# Tuning a minibinder against sporulation initiation phosphotransferase F

The starting design is a helical minibinder of 90 residues that lays its second helix across a largely helical face of its bacterial target, sporulation initiation phosphotransferase F. All structures and binding effects here are computed estimates, and none has been tested in the lab.

Target sequence: MKTMRLLVVDDEENIRFLFKEELEEEGYEVDLASSGLEALSRIKESPYDLVVLDIKMPGMSGIQTLTEIKNTNKDLPVILCSAYGEFKQDFTSWVSDGYVVKSADTSELKQTIRSILGKT

Starting design: MSYKEKMQKRKKLAEKYMKKYGIKGEEAKLVLFYVFMGALLVAEVKEENGGKLSKKDKENIIKEVENLMKGRPEEIRKAVIDFVEEEMEQ

Predicted starting complex, target first:
């Protein structure tokens, strides 16, 4: 029985720990990164099955981080967490990964993760 | 305007600039990726500035989008930049 490994990338400590707690309760192994640079370093050193990526981060932005992930790990699924609901359909149609409106209610995130990982 | 209508407007705008620069196939996928990133960046900067974009904000957006596309073919970069410039005026 394989435990899926997730990387949660968010500069907000309370969000990182909330998502880690919620996703570990679902049976995932969860690592954290507080920046895009840390995320890229972790991905280079360990395989992950999926990345949950906050779009707004200081320094290396989530946009830059997503671009780098896709340049170097084309098949690694990424779920963008964003406050901007209007781009959800654009992203799923154009980029073919996940997009979740950022919320303290993690049910949509959990459902999106199950959907993406269930296909593999 | 509904999210579906906004999506269709952006799709038509992206298609306009892909046609202008003769972009098809796999290169169209790259354009769509970068125009999405550009549109999201525009929305992010607007929200940070109360729904407005200063001249400096617009210049910084263009610089960041150009940096994302470093090394990509000229026609792709031109199509994306034209899209983002029009998106910023919406």
């Amino acid at each position: 029985m394989k435990t899926m490994r997730l990387l949660v990338v968010d500069d907000e400590e309370n969000i990182r720990f909330l998502f880690k707690e919620e996703l570990e309760e679902e049976g995932y192994e969860v690592d954290l990164a507080s920046s895009g640079l840390e995320a890229l370093s972790r991905i280079k050193e360990s395989p992950y099955d999926l990345v949950v990526l906050d779009i707004k981060m200081p320094g290396m932005s989530g946009i830059q981080t997503l671009t780098e992930i896709k340049n170097t790990n084309k098949d690694l699924p990424v779920i963008l967490c964003s406050a901007y609901g209007e781009f959800k359909q654009d992203f799923t149609s154009w980029v073919s990964d996940g997009y979740v409106v950022k919320s303290a209610d993690t049910s949509e995130l959990k459902q999106t993760i199950r959907s993406i990982l269930g296909k593999t | 305007m509904s999210y579906k209508e906004k999506m269709q407007k952006r799709k038509k705008l992206a298609e306009k600039y892909m046609k202008k620069y003769g972009i098809k196939g796999e290169e169209a996928k790259l354009v769509l990726f970068y125009v999405f990133m550009g549109a999201l960046l525009v929305a992010e900067v607007k929200e940070e500035n109360g729904g407005k974009l200063s001249k400096k904000d617009k210049e910084n957006i263009i610089k960041e989008v150009e940096n994302l596309m470093k090394g990509r073919p000229e026609e792709i970069r031109k199509a994306v930049i034209d899209f983002v410039e029009e998106e910023m005026e919406q």

From helix 2, binder Phe33, Phe36, Met37 and Leu40 cover a hydrophobic patch that includes target Ile63, Phe87, Phe91 and Trp94. Farther along, binder Glu44, Glu47 and Glu48 gather near target Lys56 and Tyr84. Helix 1 brings binder Lys6 and Arg10 to the acidic edge formed by target Glu86 and Asp90.

Each mutant below alters the binder and is compared with the incumbent, the best design so far, from which it is made.

## p.Arg10Tyr

Problem: Can tyrosine replace this helix 1 arginine?

Solution: p.Arg10Tyr ranks far lower than the start. Arg10 forms salt bridges with target Glu86 and Asp90 while leaning on Phe87 and Trp94. Losing the charge is a plausible cause, but the mutant cannot be placed reliably, so its contacts are unknown.

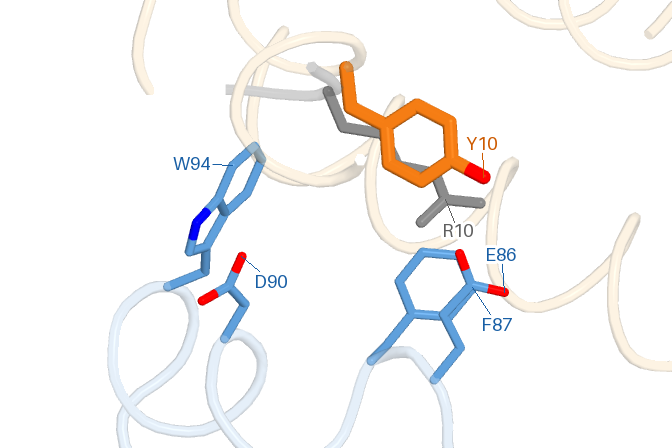
p.Arg10Tyr, with the old side chain gray, the new one orange, and target Glu86, Phe87, Asp90 and Trp94 blue. Dashes in these pictures mark polar contacts in a single prediction; the description keeps to bonds found in a majority of the models.

## p.Met7Tyr

Problem: What does tyrosine do one turn earlier?

Solution: p.Met7Tyr ranks higher and becomes the incumbent. Methionine touches target Gln89 and Asp90, and tyrosine keeps those contacts while reaching Ser93 and Trp94. Its broad, rigid ring probably covers this stretch of target helix more fully.

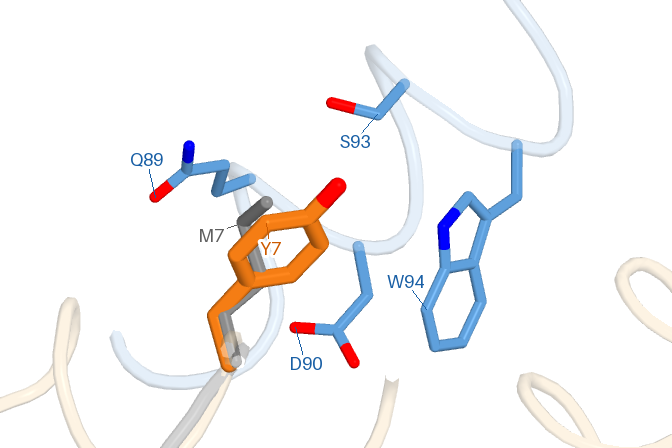
p.Met7Tyr beside target Gln89, Asp90, Ser93 and Trp94.

## p.Tyr7Leu

Problem: How does leucine compare with that ring?

Solution: With p.Tyr7Leu, the design ranks lower, so Tyr7 stays. Leucine still meets target Asp90 and Trp94 but misses Gln89 and Ser93. This suggests that the breadth of coverage matters, beyond simply reaching the tryptophan.

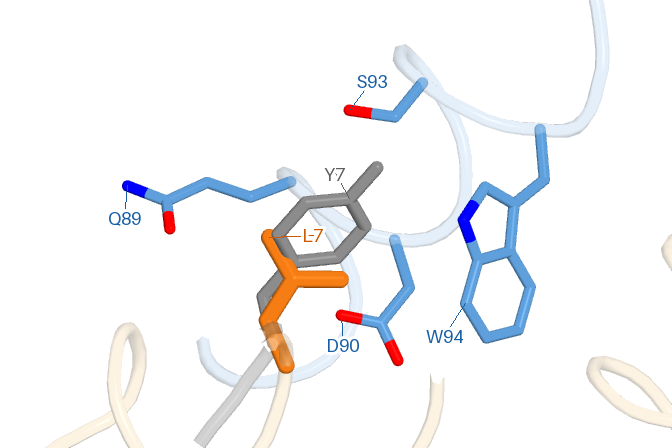
p.Tyr7Leu with target Gln89, Asp90, Ser93 and Trp94.

## p.Arg10Lys/p.Ala39Lys

Problem: What happens with lysines on helices 1 and 2, near the acidic edge?

Solution: p.Arg10Lys/p.Ala39Lys ranks lower. Lys10 only grazes target Trp94, giving up arginine's salt bridges and its hydrogen bond to the target Glu86 backbone. Binder Lys39 keeps alanine's contact with target Phe87 and pairs with Asp90. That new bridge apparently fails to compensate, although neither substitution is tested alone.

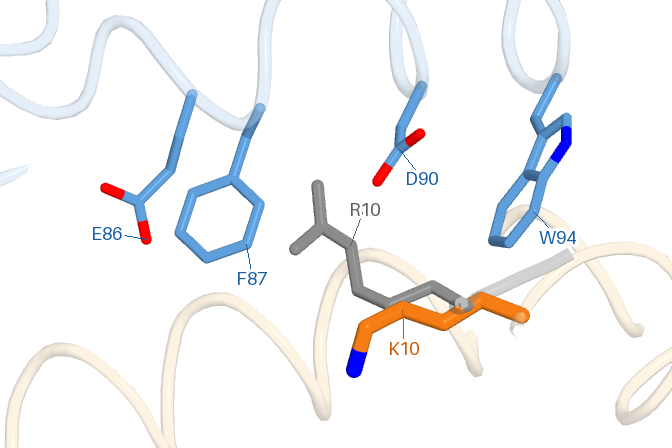
p.Arg10Lys near target Glu86, Phe87, Asp90 and Trp94.

## p.Met37Leu/p.Glu44Val

Problem: Do branched hydrophobic residues suit these helix 2 sites?

Solution: Together, p.Met37Leu/p.Glu44Val rank higher, and both join Tyr7 in the incumbent. Leu37 retains target Ile63 but lets go of Leu66, while Val44 rests on target Tyr84 as glutamate did. Elsewhere, binder Tyr7 gains a hydrogen bond to target Trp94, and binder Phe36 and Leu41 reach target Phe87 and Met60, respectively. The interface may settle more snugly, but the credit belongs to the pair.

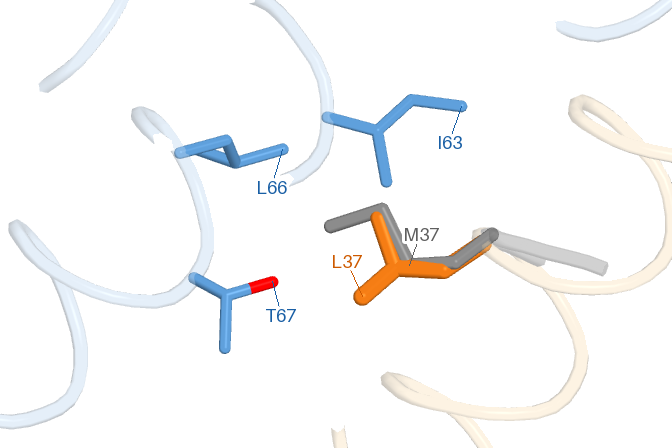
p.Met37Leu alongside target Ile63, Leu66 and Thr67.

## p.Tyr7Pro

Problem: How does helix 1 respond to proline?

Solution: p.Tyr7Pro ranks lower. Proline touches target Gln89 and Asp90 but loses Ser93 and Trp94, including the hydrogen bond. It also lacks the backbone NH that helices use, which may add to the cost.

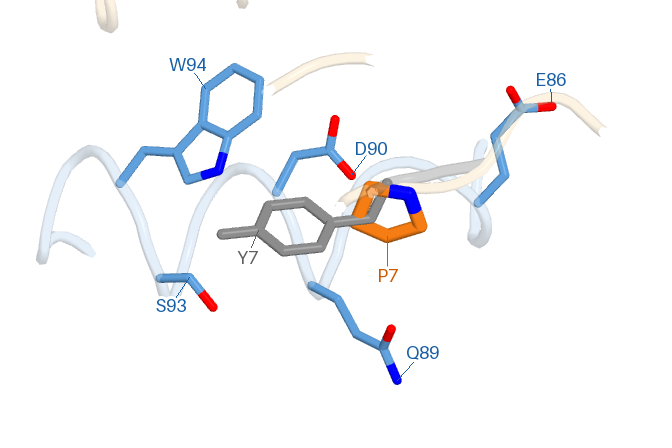
p.Tyr7Pro facing target Glu86, Gln89, Asp90, Ser93 and Trp94.

## p.Tyr34Glu

Problem: Does a charge at the interface margin matter?

Solution: The p.Tyr34Glu mutant ranks lower. Tyr34, on helix 2, merely brushes target Asn71, and glutamate finds no lasting partner on the target. These contacts do not explain the drop.

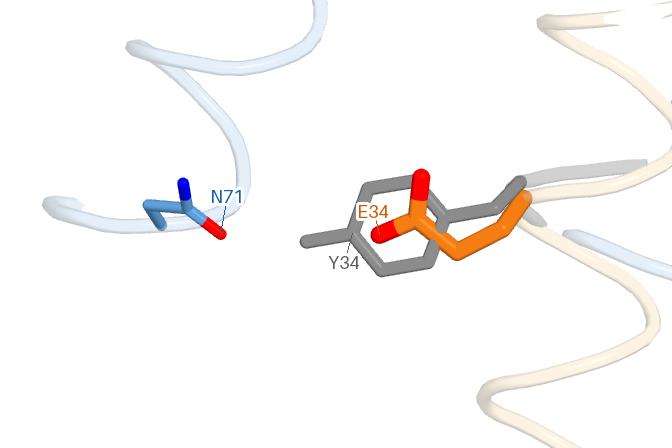
p.Tyr34Glu near target Asn71.

## p.Tyr7Met/p.Leu32Gln

Problem: What if methionine returns to helix 1 while a helix 2 leucine turns polar?

Solution: p.Tyr7Met/p.Leu32Gln ranks lower. Met7 loses the ring's contacts with target Ser93 and Trp94, consistent with the earlier comparison of these residues. Binder Gln32 lies against target Trp94 as leucine did, so its share in the result is unclear.

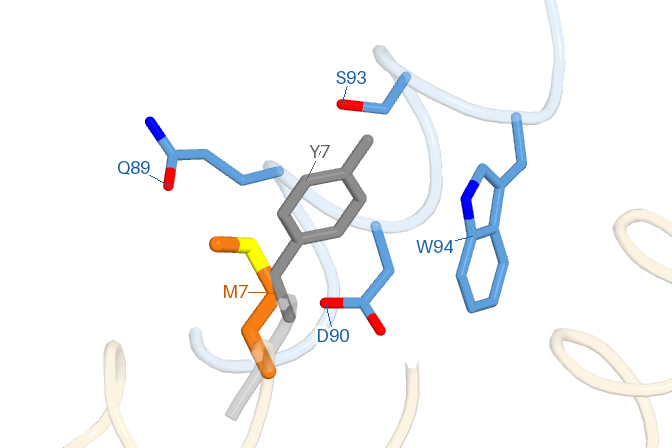
p.Tyr7Met opposite target Gln89, Asp90, Ser93 and Trp94.

## p.Ile23Val

Problem: What comes of trimming a loop residue?

Solution: p.Ile23Val ranks about level with the incumbent, which stays. Neither side chain holds a steady contact with the target, so this conservative change probably has little to disturb.

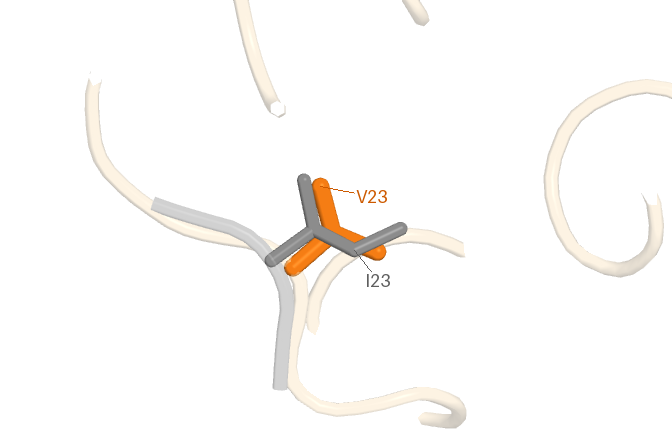
p.Ile23Val, with no target residue close enough to show.

## p.Lys6Glu

Problem: What does reversing a helix 1 charge do?

Solution: The ranking is essentially unchanged by p.Lys6Glu, and Lys6 is kept. Lysine's salt bridge to target Glu86 gives way to a glancing contact, and binder Arg10 also loses its bridge to that residue. Charge pairing with target Glu86 therefore seems dispensable here.

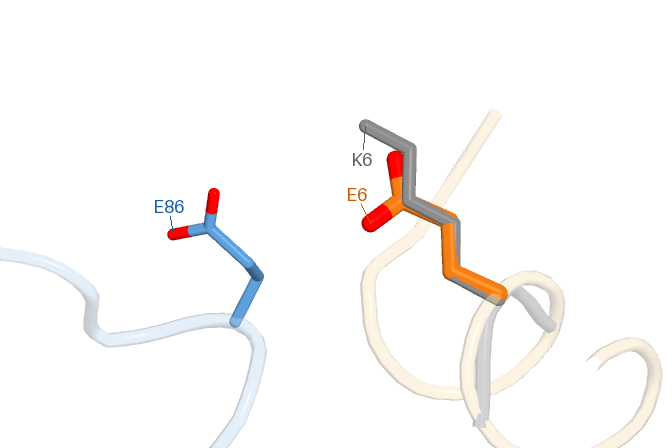
p.Lys6Glu next to target Glu86.

## p.Lys6Asn/p.Leu40Val

Problem: How do shorter side chains fare on helices 1 and 2?

Solution: p.Lys6Asn/p.Leu40Val ranks lower. Asn6 trades the salt bridge to target Glu86 for a hydrogen bond. Binder Leu40 spans target Ile55, Ile63, Tyr84 and Phe87, whereas valine reaches only Phe87. Since position 6 tolerates charge reversal, lost hydrophobic packing is the likelier cause, though it is not isolated.

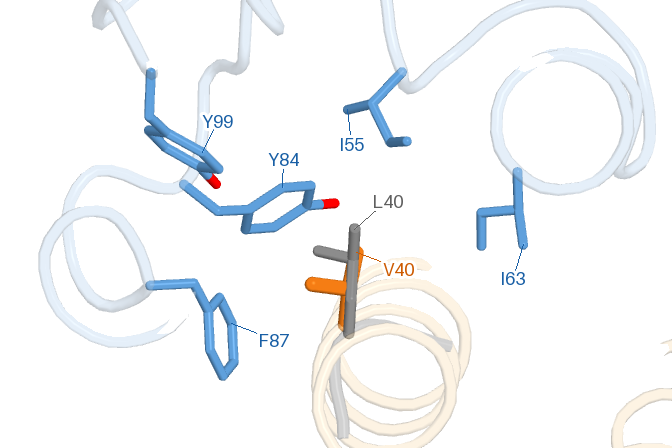
p.Leu40Val among target Ile55, Ile63, Tyr84, Phe87 and Tyr99.

## p.Val44Met

Problem: Does a longer side chain suit the far end of helix 2?

Solution: p.Val44Met ranks higher, giving an incumbent with Tyr7, Leu37 and Met44. Valine touches only target Tyr84, while methionine also extends to Lys56. Its flexible, uncharged chain can plausibly lie along both the aromatic ring and the lysine's hydrocarbon stem.

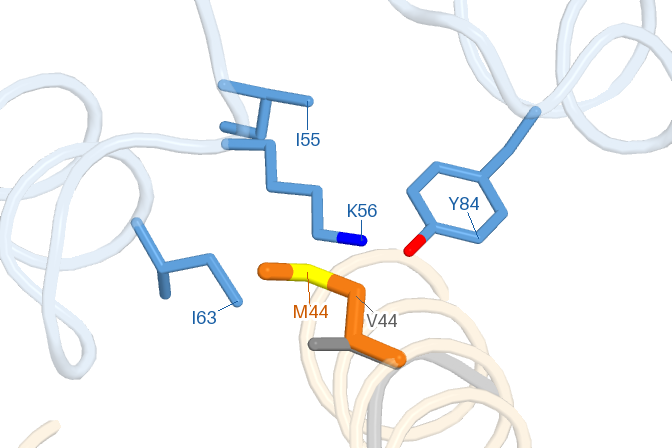
p.Val44Met with target Ile55, Lys56, Ile63 and Tyr84.

## p.Arg10Phe

Problem: Can phenylalanine make use of the target aromatics near binder position 10?

Solution: p.Arg10Phe ranks far lower. The ring meets target Phe91 and Trp94, but arginine's polar links to target Glu86 and Asp90 disappear, as does its contact with Phe87. Binder Tyr7 also shifts from target Gln89 and Ser93 toward Phe91, suggesting that arginine helps position helix 1.

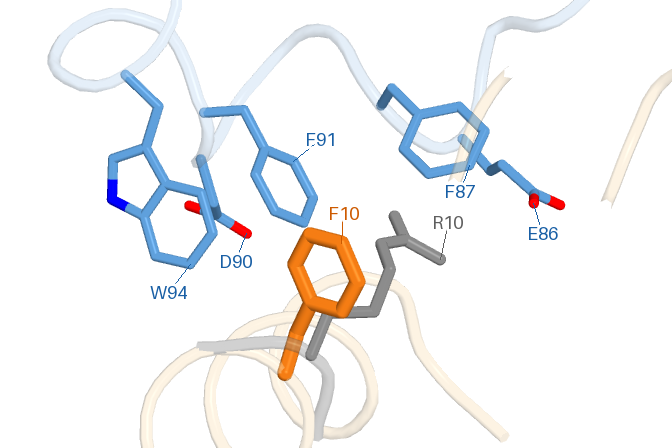
p.Arg10Phe amid target Glu86, Phe87, Asp90, Phe91 and Trp94.

## p.Met44Asp

Problem: What about an acid facing target Lys56?

Solution: With p.Met44Asp, the design ranks far lower. Aspartate replaces methionine's packing with a salt bridge to target Lys56 and a hydrogen bond to Tyr84. These look attractive, but may not repay the cost of stripping water from a charge and placing it near binder Glu47 and Glu48.

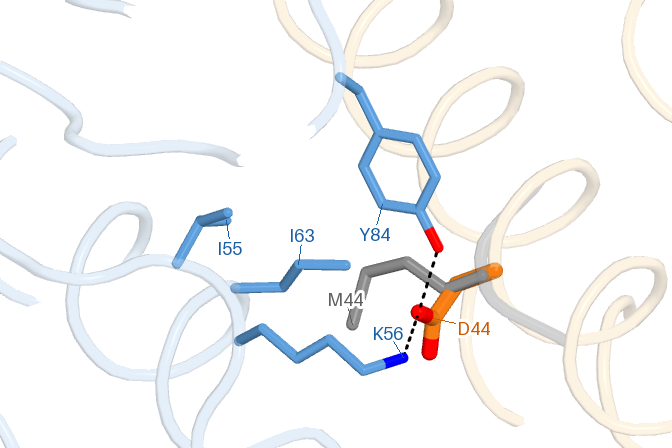
p.Met44Asp beside target Ile55, Lys56, Ile63 and Tyr84.

## p.Phe36Asn

Problem: Can the middle of helix 2 take a small polar residue?

Solution: p.Phe36Asn ranks lower. Phenylalanine nestles among target Leu80, Phe87, Phe91, Trp94 and Tyr99, while asparagine meets only Asp90 and Phe91. Binder Tyr7 also slips off target Ser93 and Trp94. The amide probably leaves this hydrophobic pocket underfilled.

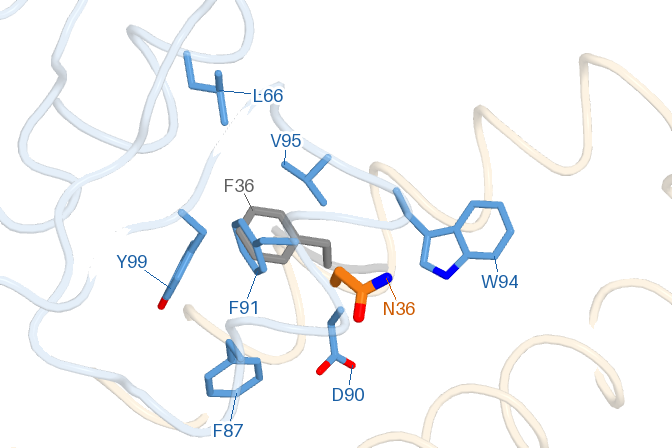
p.Phe36Asn with target residues including Phe87, Asp90, Phe91, Trp94 and Tyr99.

## p.Arg10Leu/p.Glu74Lys

Problem: What follows when leucine on helix 1 accompanies a charge reversal on helix 4?

Solution: p.Arg10Leu/p.Glu74Lys ranks far lower. Leu10 touches only target Phe91, abandoning Glu86, Phe87 and Asp90, and binder Tyr7 shifts as it does with Phe10. Binder position 74 has no persistent target contact in either form. Arginine's loss is the likelier explanation, although Lys74 could contribute.

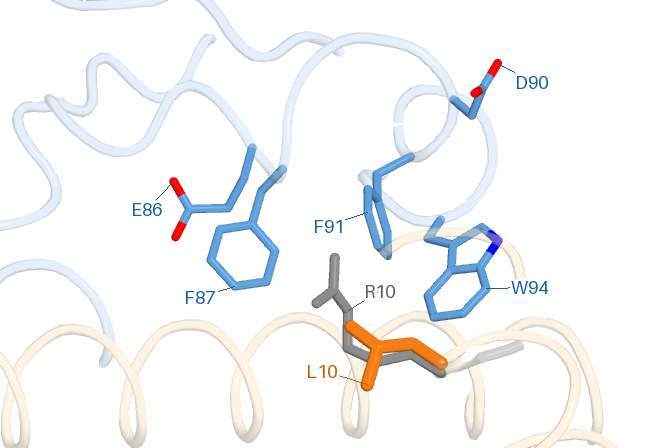
p.Arg10Leu near target Glu86, Phe87, Asp90, Phe91 and Trp94.

## p.Leu32Phe/p.Val35Met

Problem: How do larger helix 2 residues fit around target Trp94?

Solution: The pair p.Leu32Phe/p.Val35Met ranks lower. Phe32 keeps leucine's contact with the tryptophan, but Met35 only skims the ring that valine sits against. Binder Lys11 loses target Trp94, and binder Phe36 loses target Phe87. The combined bulk may disturb a close fit.

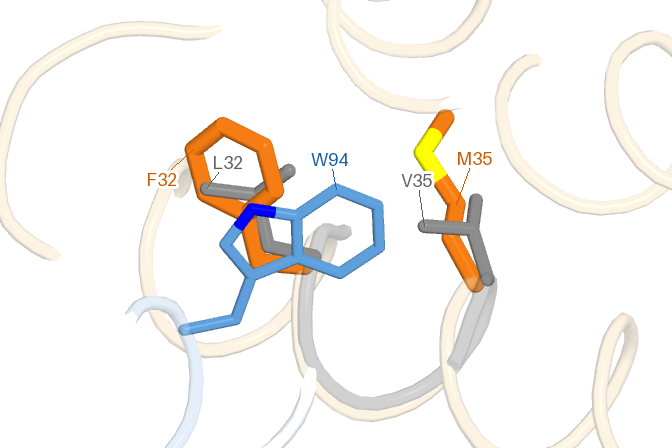
p.Leu32Phe/p.Val35Met around target Trp94.

## p.Met44Phe/p.Glu64Val

Problem: What does a ring at position 44 do, together with valine on helix 3?

Solution: p.Met44Phe/p.Glu64Val ranks lower. Phe44 keeps target Lys56 and Tyr84 and adds Ile55 and Ile63, but binder Leu40 loses target Tyr84. Val64 touches target Met60 as glutamate did. The ring may crowd its neighbor, though the substitutions' effects cannot be separated.

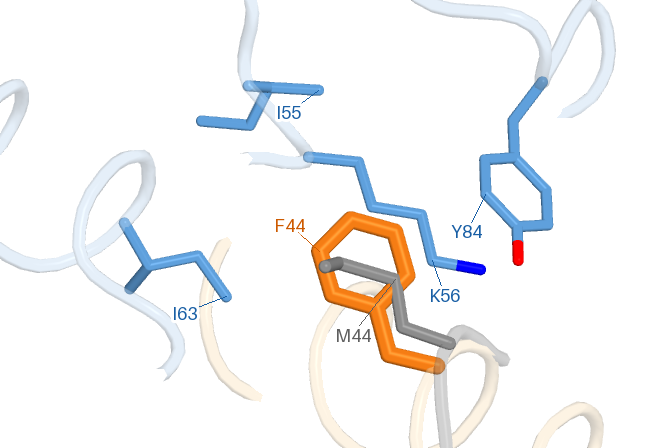
p.Met44Phe among target Ile55, Lys56, Ile63 and Tyr84.

## The final design: p.Met7Tyr/p.Met37Leu/p.Glu44Met

The best design of the series carries p.Met7Tyr/p.Met37Leu/p.Glu44Met. It ranks far higher than the start, and its interface is predicted with confidence.

Final sequence: MSYKEKYQKRKKLAEKYMKKYGIKGEEAKLVLFYVFLGALLVAMVKEENGGKLSKKDKENIIKEVENLMKGRPEEIRKAVIDFVEEEMEQ

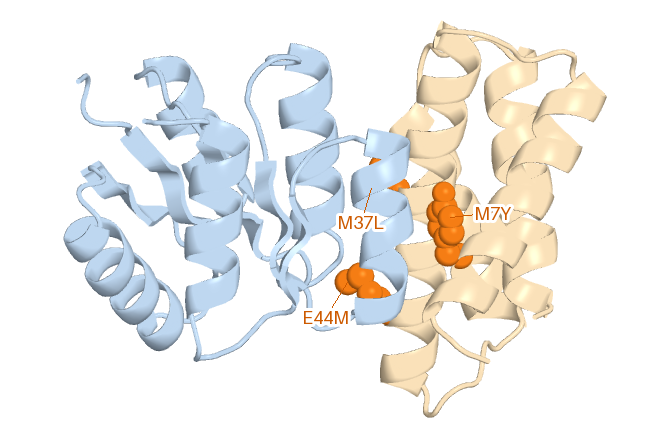
The whole final complex, with the target pale blue, the binder pale orange and the side chains that differ from the start as orange spheres.

## What this target wants from a binder

The predictions favor a hydrophobic face on helix 2, with binder Phe36 in the aromatic pocket and Leu40 reaching target Ile55, Tyr84 and Phe87. Leu32 and Val35 flank target Trp94, and Leu37 meets target Ile63. Apart from Phe36, these preferences rest on paired substitutions. At binder position 44, flexible, uncharged methionine fares best against target Lys56 and Tyr84.

On helix 1, the models favor Tyr7, whose ring spans target Gln89 to Trp94, and Arg10, which engages target Asp90 and the Glu86 backbone. Every mutant lacking that arginine ranks lower, whereas binder positions 6 and 23 tolerate the single substitutions tried.

For predicted binding, the changes to avoid are an uncharged residue at binder position 10, aspartate at 44, smaller side chains at 7 or 36, and glutamate at 34. Shortening Leu40 and adding bulk around target Trp94 also look unfavorable. A new salt bridge or contact is worth weighing against the packing it displaces.